# Mutating a helical minibinder against a Variovorax DUF3658 protein

The starting design was a 64-residue minibinder that laid its first and third helices against a DUF3658 domain-containing protein from Variovorax. All structures here were computed, and the outcomes were judged from those models rather than measured.

Target, possibly one domain of the protein: MPRRCKVFGRIWPEADVHPGHASWGFRTMTDNDTFDTELSPAEREQVARLPESDLALIDAALLSQVTGQWRKVARVVGMAMLSMPDHTEDVPDAFFARRVALLVESGRLESQGDLRRMRFSEVRWRSA

Starting design: QISEEFEKELEKEAKKEIEKFLDLLDKGDPSAIKPLLKVLDYFSKKLPGYAKKFATIVRLFSPQ

Backbone model:
Amino acid sequence: MPRRCKVFGRIWPEADVHPGHASWGFRTMTDNDTFDTELSPAEREQVARLPESDLALIDAALLSQVTGQWRKVARVVGMAMLSMPDHTEDVPDAFFARRVALLVESGRLESQGDLRRMRFSEVRWRSA
Amino acid sequence: QISEEFEKELEKEAKKEIEKFLDLLDKGDPSAIKPLLKVLDYFSKKLPGYAKKFATIVRLFSPQ
Repeated sequence: MPRRCKVFGRIWPEADVHPGHASWGFRTMTDNDTFDTELSPAEREQVARLPESDLALIDAALLSQVTGQWRKVARVVGMAMLSMPDHTEDVPDAFFARRVALLVESGRLESQGDLRRMRFSEVRWRSA
Repeated sequence: QISEEFEKELEKEAKKEIEKFLDLLDKGDPSAIKPLLKVLDYFSKKLPGYAKKFATIVRLFSPQ
């Protein structure tokens, strides 16, 4: 049974990947409503006003939680948010998840899994 | 001052306990979820200035 005994993110297969019955085959509806990287219109306006210095703080906090071993994006995001100064406490976790994806795209991190779902993706430092 | 230093020590201890259970979760032990949530609840009461941040972590790790 070790293949079913996965990291934290595998305990919800029906809710996140396959809802568990035929009517749940509407994956597009679930994908649109459940991506961890989605921002509401108000949140999009909020993050658009963030100064570059706050973006740098967010990225540094995220990178401080990454190691050479695979680590769940949910852990990286949650612990980065815990370390952030109070003036940024209203920045949504979805935005932190978007910054992780940007760090992967820019070549700072390696990833596996679906970066749009924090419990089902991992990151680590990219090997030289 | 003394209260500030005590709060910093408590923050350090909270981080250590949270990371202990996160390490178990990373190794594939889902039984660490309940103790993690209990630790987050306990420290949210001891560190009210961190309560919002702890609530975010609870949300990220709670079953859906």

On binder helix 1, K15, I18, E19 and L22 surrounded target M79, while D23 and D26 formed salt bridges with target arginines. Loop residue Y50 and the start of helix 3 gathered around target L82, and the far end of that helix reached target D93, M118 and R119. Each step mutated the best design so far, the incumbent, and was compared with it.

## Step 1: L60N

Binder L60 rested against target D93 and M118, its backbone hydrogen-bonded to R119. With L60N, predicted binding fell sharply, and the starting design remained the incumbent. No reliable pose emerged. Asparagine is shorter and polar, and probably could not replace leucine's hydrophobic contact with the methionine.

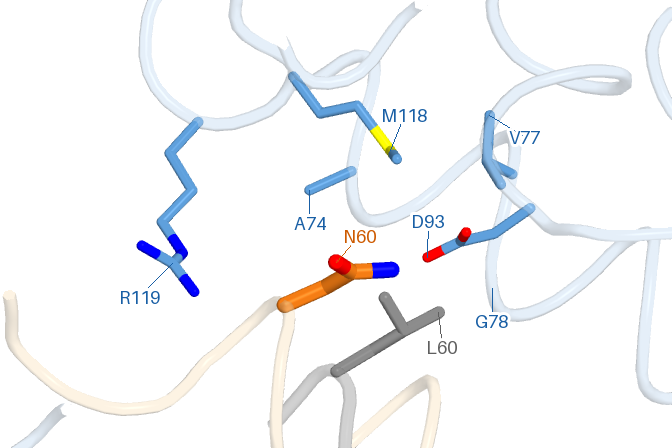
L60N near target D93, M118 and R119, with the old side chain gray, the new one orange and target residues blue. Throughout, dashed lines are the polar contacts of just the one model drawn; a bond that most other predictions lack is treated as absent in the text.

## Step 2: R59H and L60V

Binder R59 made a backbone hydrogen bond to target R119, beside L60's contacts with D93 and M118. For this binder, R59H with L60V was predicted to hinder binding severely and was discarded. The complex could not be modelled with confidence. Valine preserved hydrophobicity but may have lacked leucine's reach, although histidine's part could not be separated.

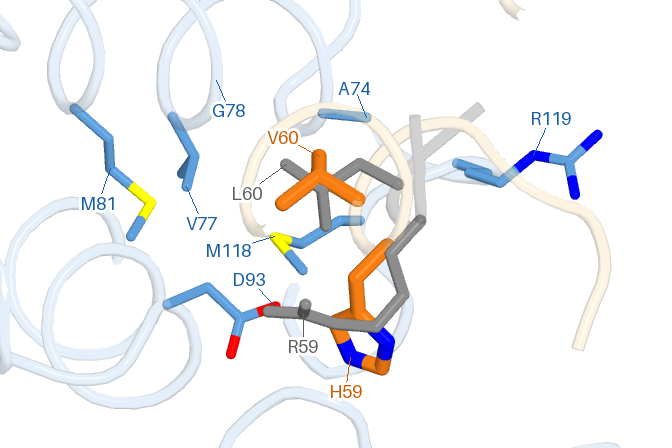
R59H and L60V near target D93, M118 and R119.

## Step 3: D23S and F43Y

Binder D23 formed a salt bridge with target R75, whereas F43, on helix 2, had no consistent target contact. D23S with F43Y probably meant a large loss in predicted affinity, and the incumbent stood. No dependable placement was found. Serine removed the charge facing the arginine, though tyrosine might also have disturbed the binder's fold.

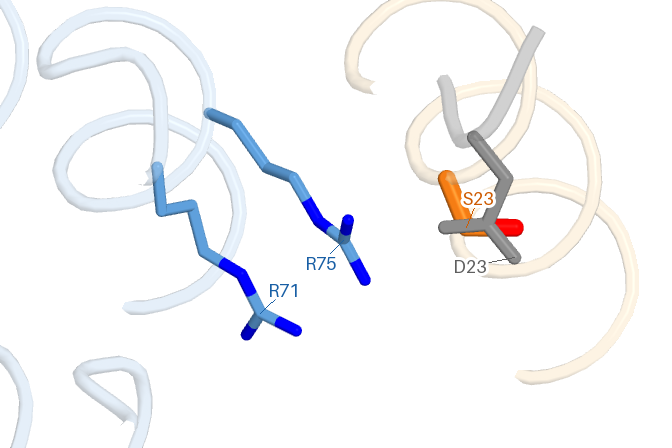
D23S beside target R71 and R75.

## Step 4: F54M and L60A

Binder F54 lay against target L82, and L60 against D93 and M118. With F54M and L60A, predicted binding dropped steeply, so neither was kept. The pose was again uncertain. Every replacement of L60 had shortened it, suggesting that its bulk mattered, though losing the ring at 54 could have contributed here.

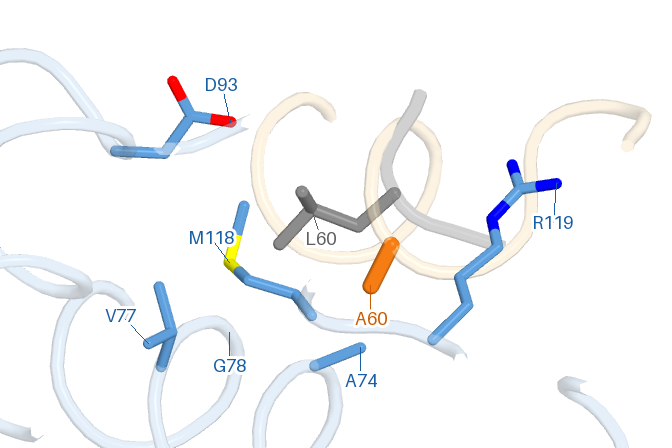
L60A, overlaid on the earlier design's pose, near target D93, M118 and R119.

## Step 5: K15I and Y50R

Binder K15 contacted target M79, and Y50 contacted L82. K15I with Y50R was predicted to help binding, and the variant became the incumbent.

The pose shifted. I15 only grazed target M79 and L82, R50 hydrogen-bonded to the L82 backbone, and binder K53 lost its own bond there. Binder L22, L25 and D26 gained contacts with target W24. Isoleucine plausibly suited the nonpolar surface and arginine the exposed backbone, but neither could be credited alone.

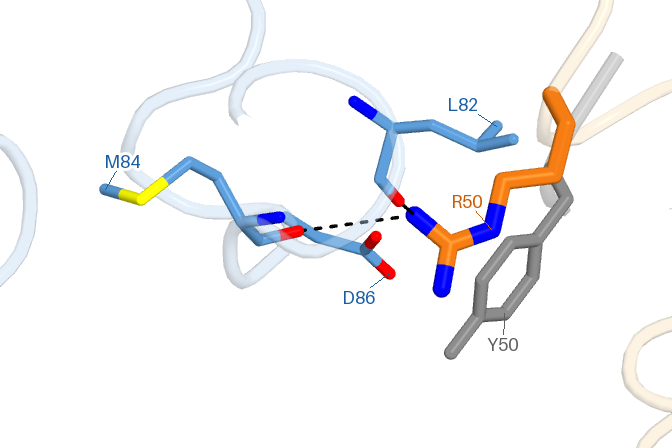
Y50R beside target L82, M84 and D86.

## Step 6: F54L and S62E

Binder F54 touched target L82, and S62 made a backbone hydrogen bond to R119. F54L with S62E probably cost predicted affinity and was not retained. Both new residues kept those contacts, but helix 1 lost its hold on target W24. The local contacts did not explain the decline.

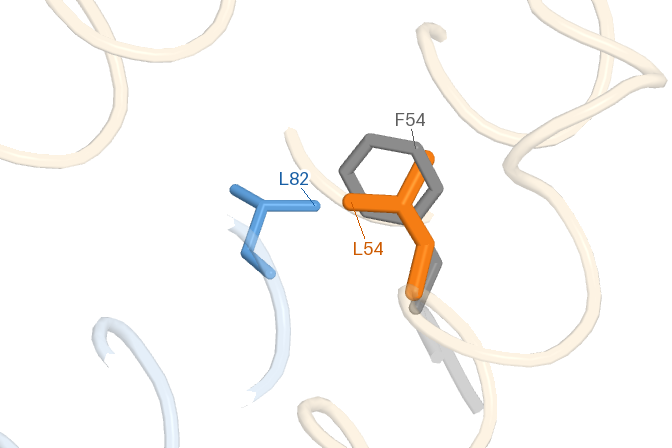
F54L against target L82.

## Step 7: K53A

Binder K53 lay against target L82 and E89 and hydrogen-bonded to the M84 backbone. With K53A, predicted binding rose, giving a new incumbent.

A53 nestled against target M81 and L82 in a shifted pose. Binder I15 and R50 now also packed against L82, although the W24 contacts vanished and binder E11 approached the like-charged target D86. A methyl group probably fitted this hydrophobic patch more closely than a long, charged lysine.

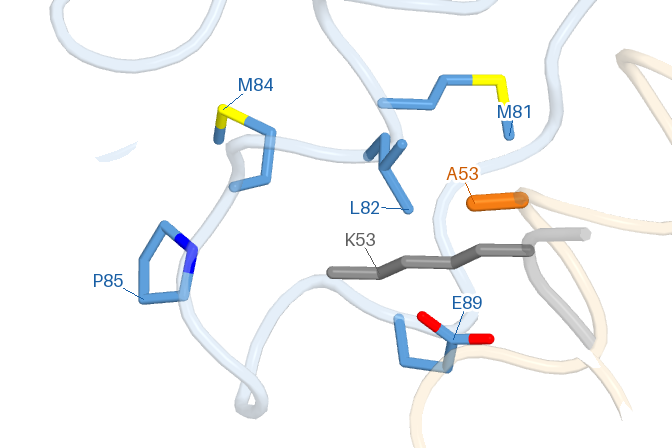
K53A among target M81, L82, M84 and E89.

## Step 8: K52W

Binder K52 touched target E89 and made hydrogen bonds involving the backbone at E89 and D90. For this binder, K52W was predicted to be roughly neutral, and lysine stayed. Tryptophan spread over target M81, E89 and D90, kept the E89 bond and added one to the V91 backbone. The extra contact brought no clear benefit, perhaps because this loop lay at the edge of the interface.

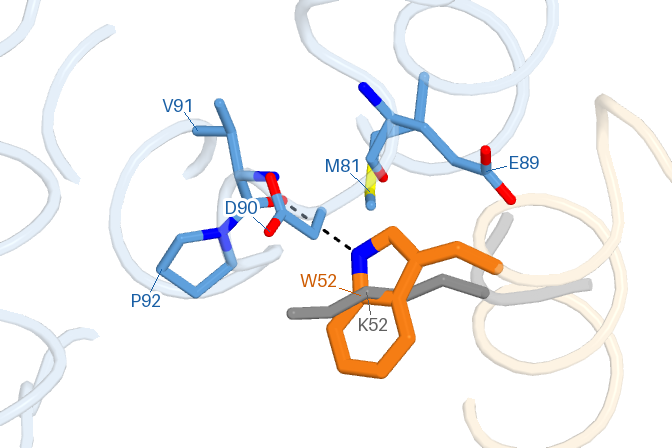
K52W beside target M81, E89, D90 and V91.

## Step 9: I18K and L22Y

Binder I18 and L22 both covered target M79, and L22 also contacted R75. I18K with L22Y probably brought a large loss in predicted affinity and was set aside.

K18 made no lasting contact, and Y22 retained only R75. Binder I15 also left target M79 and L82, while E19 gained a salt bridge to R75. Uncovering the methionine was the likely cost, which the new ion pair did not offset.

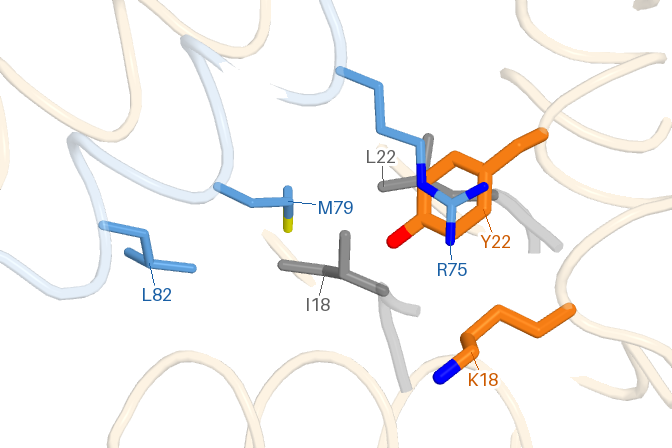
I18K and L22Y near target R75, M79 and L82.

## Step 10: T56D and R59L

Binder T56 sat against target M81 and D93, and R59 now formed a salt bridge with D93. With T56D and R59L, predicted binding fell heavily, leaving the incumbent in place. The models gave no trustworthy pose. An aspartate at 56 would probably have repelled target D93, just as the neighbouring positive charge was removed.

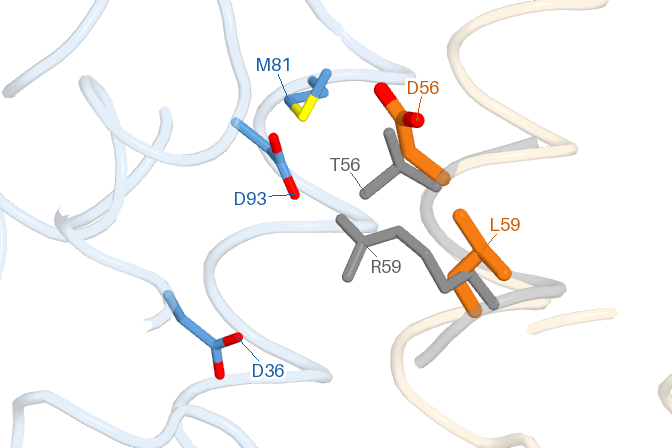
T56D and R59L, overlaid on the earlier design's pose, near target D36, M81 and D93.

## Step 11: D26E and R50H

Binder D26 paired with target R71 and R75. R50 touched target L82, hydrogen-bonded to the M84 backbone and formed a salt bridge with D86. D26E with R50H was predicted to hinder binding greatly and was dropped. The binder could not be placed reliably. Histidine, shorter and mostly neutral, probably could not reproduce arginine's contacts, though the longer acid at 26 may also have fitted poorly.

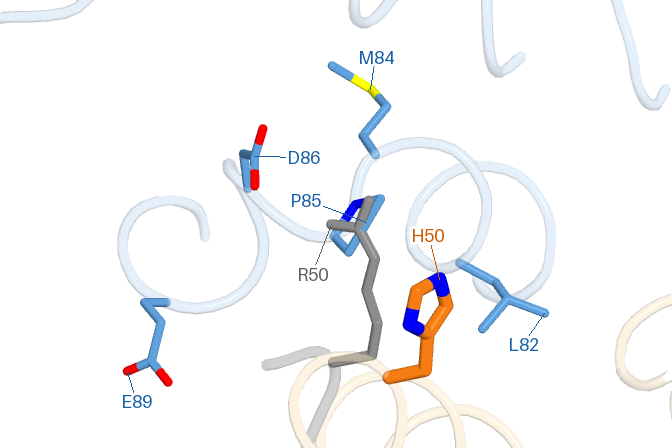
R50H near target L82, M84 and D86.

## Step 12: D26W and S62T

Binder D26 bridged target R71 and R75, while S62 only brushed R119. D26W with S62T probably lowered predicted affinity, and the incumbent held. W26 lay against target F8 and W70, binder I33 reached target W12, and T62 made a backbone hydrogen bond to R119. The new aromatic packing apparently did not repay the lost salt bridges, although threonine's effect was not isolated.

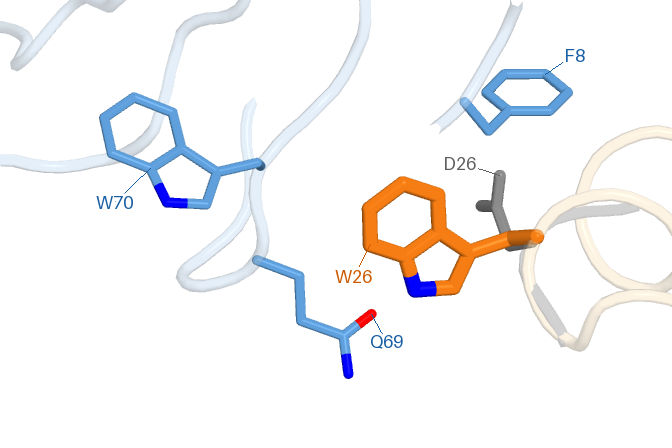
D26W near target F8, Q69 and W70, with the old binder overlaid on the new pose.

## Step 13: K52S and F61V

Binder K52 engaged target E89 and D90, and F61 rested on A74 and R75. With K52S and F61V, predicted binding hardly moved, and neither was adopted. S52 skimmed target M81 and E89, and V61 made no persistent contact. Both original side chains therefore seemed dispensable.

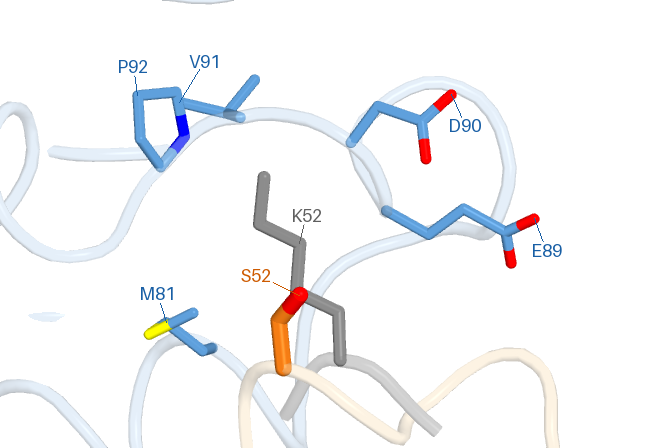
K52S near target M81, E89 and D90.

## Step 14: T56S

Binder T56 contacted target M81 and D93. For this binder, T56S was predicted to make little difference, so threonine stayed. Serine kept both contacts, and binder A53 gained a backbone hydrogen bond to target E89. Threonine's methyl group apparently contributed little in this pose.

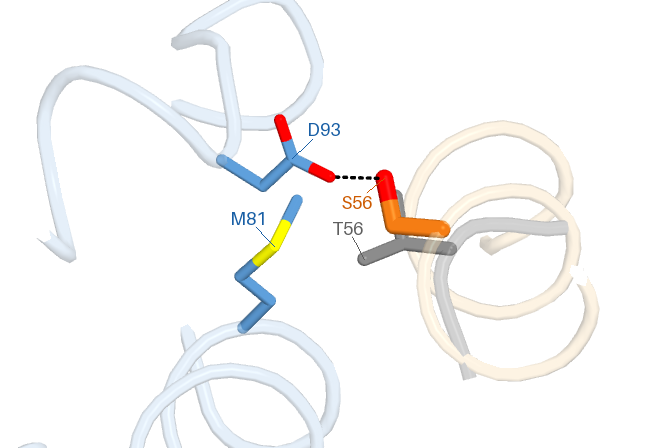
T56S against target M81 and D93.

## Step 15: D23N and R59Q

Binder D23 and R59 formed salt bridges with target R75 and D93, respectively. D23N with R59Q probably caused a large loss in predicted affinity and was not carried forward. No convincing pose remained. Neutral amides can hydrogen-bond but cannot form ion pairs, and this step alone could not show which substitution mattered.

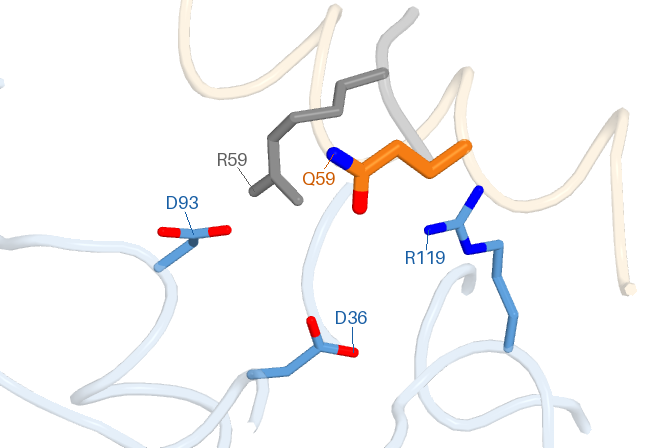
R59Q, overlaid on the earlier design's pose, near target D36, D93 and R119.

## Step 16: T56V and R59Q

Binder T56 touched target M81 and D93, with R59 paired to D93. With T56V and R59Q, predicted binding improved, and the variant became the incumbent.

In a shifted pose, V56 settled among target A74, V77, G78, D93 and M118, while Q59 made only glancing contacts. Binder K8 and D23 gained salt bridges with target D86 and R71, respectively. Replacing a hydroxyl with a methyl plausibly let position 56 enter this largely nonpolar pocket, though valine was not tested alone. Glutamine's acceptability here pointed to D23N as the likelier liability in step 15.

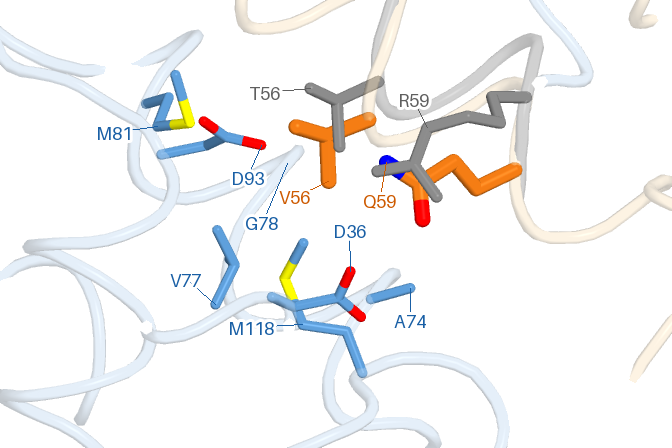
T56V and R59Q near target A74, V77, G78, D93 and M118, with the old binder overlaid on the new pose.

## The final design

The best design overall came from step 16 and carried K15I, Y50R, K53A, T56V and R59Q. Its interface was modelled confidently, and it was predicted to bind far better than the start.

Final design: QISEEFEKELEKEAIKEIEKFLDLLDKGDPSAIKPLLKVLDYFSKKLPGRAKAFAVIVQLFSPQ

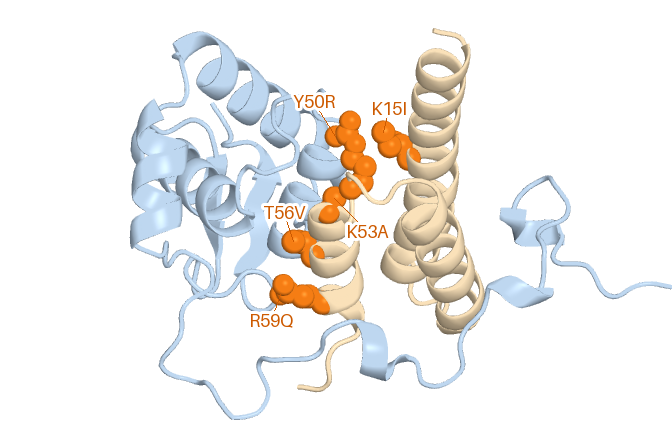
The final complex, with the target pale blue, the binder pale orange and side chains that differ from the start as orange spheres.

## What this target wanted from a binder

The predictions favored close hydrophobic packing along the target helix from A74 to L82. Binder I15, I18 and L22 covered target M79, a small A53 and an aromatic F54 met L82, and V56 and I57 lay over G78. Leucine was preferred at binder position 60, which ended against target K72, A74 and R75.

Around this core, the models favored aspartates at binder positions 23 and 26, facing target R71 and R75, and arginine at 50, reaching target D86 and the nearby backbone. Binder positions 52 and 61 were tolerant, and 59 did not need its charge alongside V56.

The changes to avoid, mostly inferred from paired mutations, were shortening binder L60, removing the acids at 23 or 26, placing charged or bulky polar groups over target M79, and setting an acid against target D93. Added tryptophan contacts at the margins brought no predicted gain.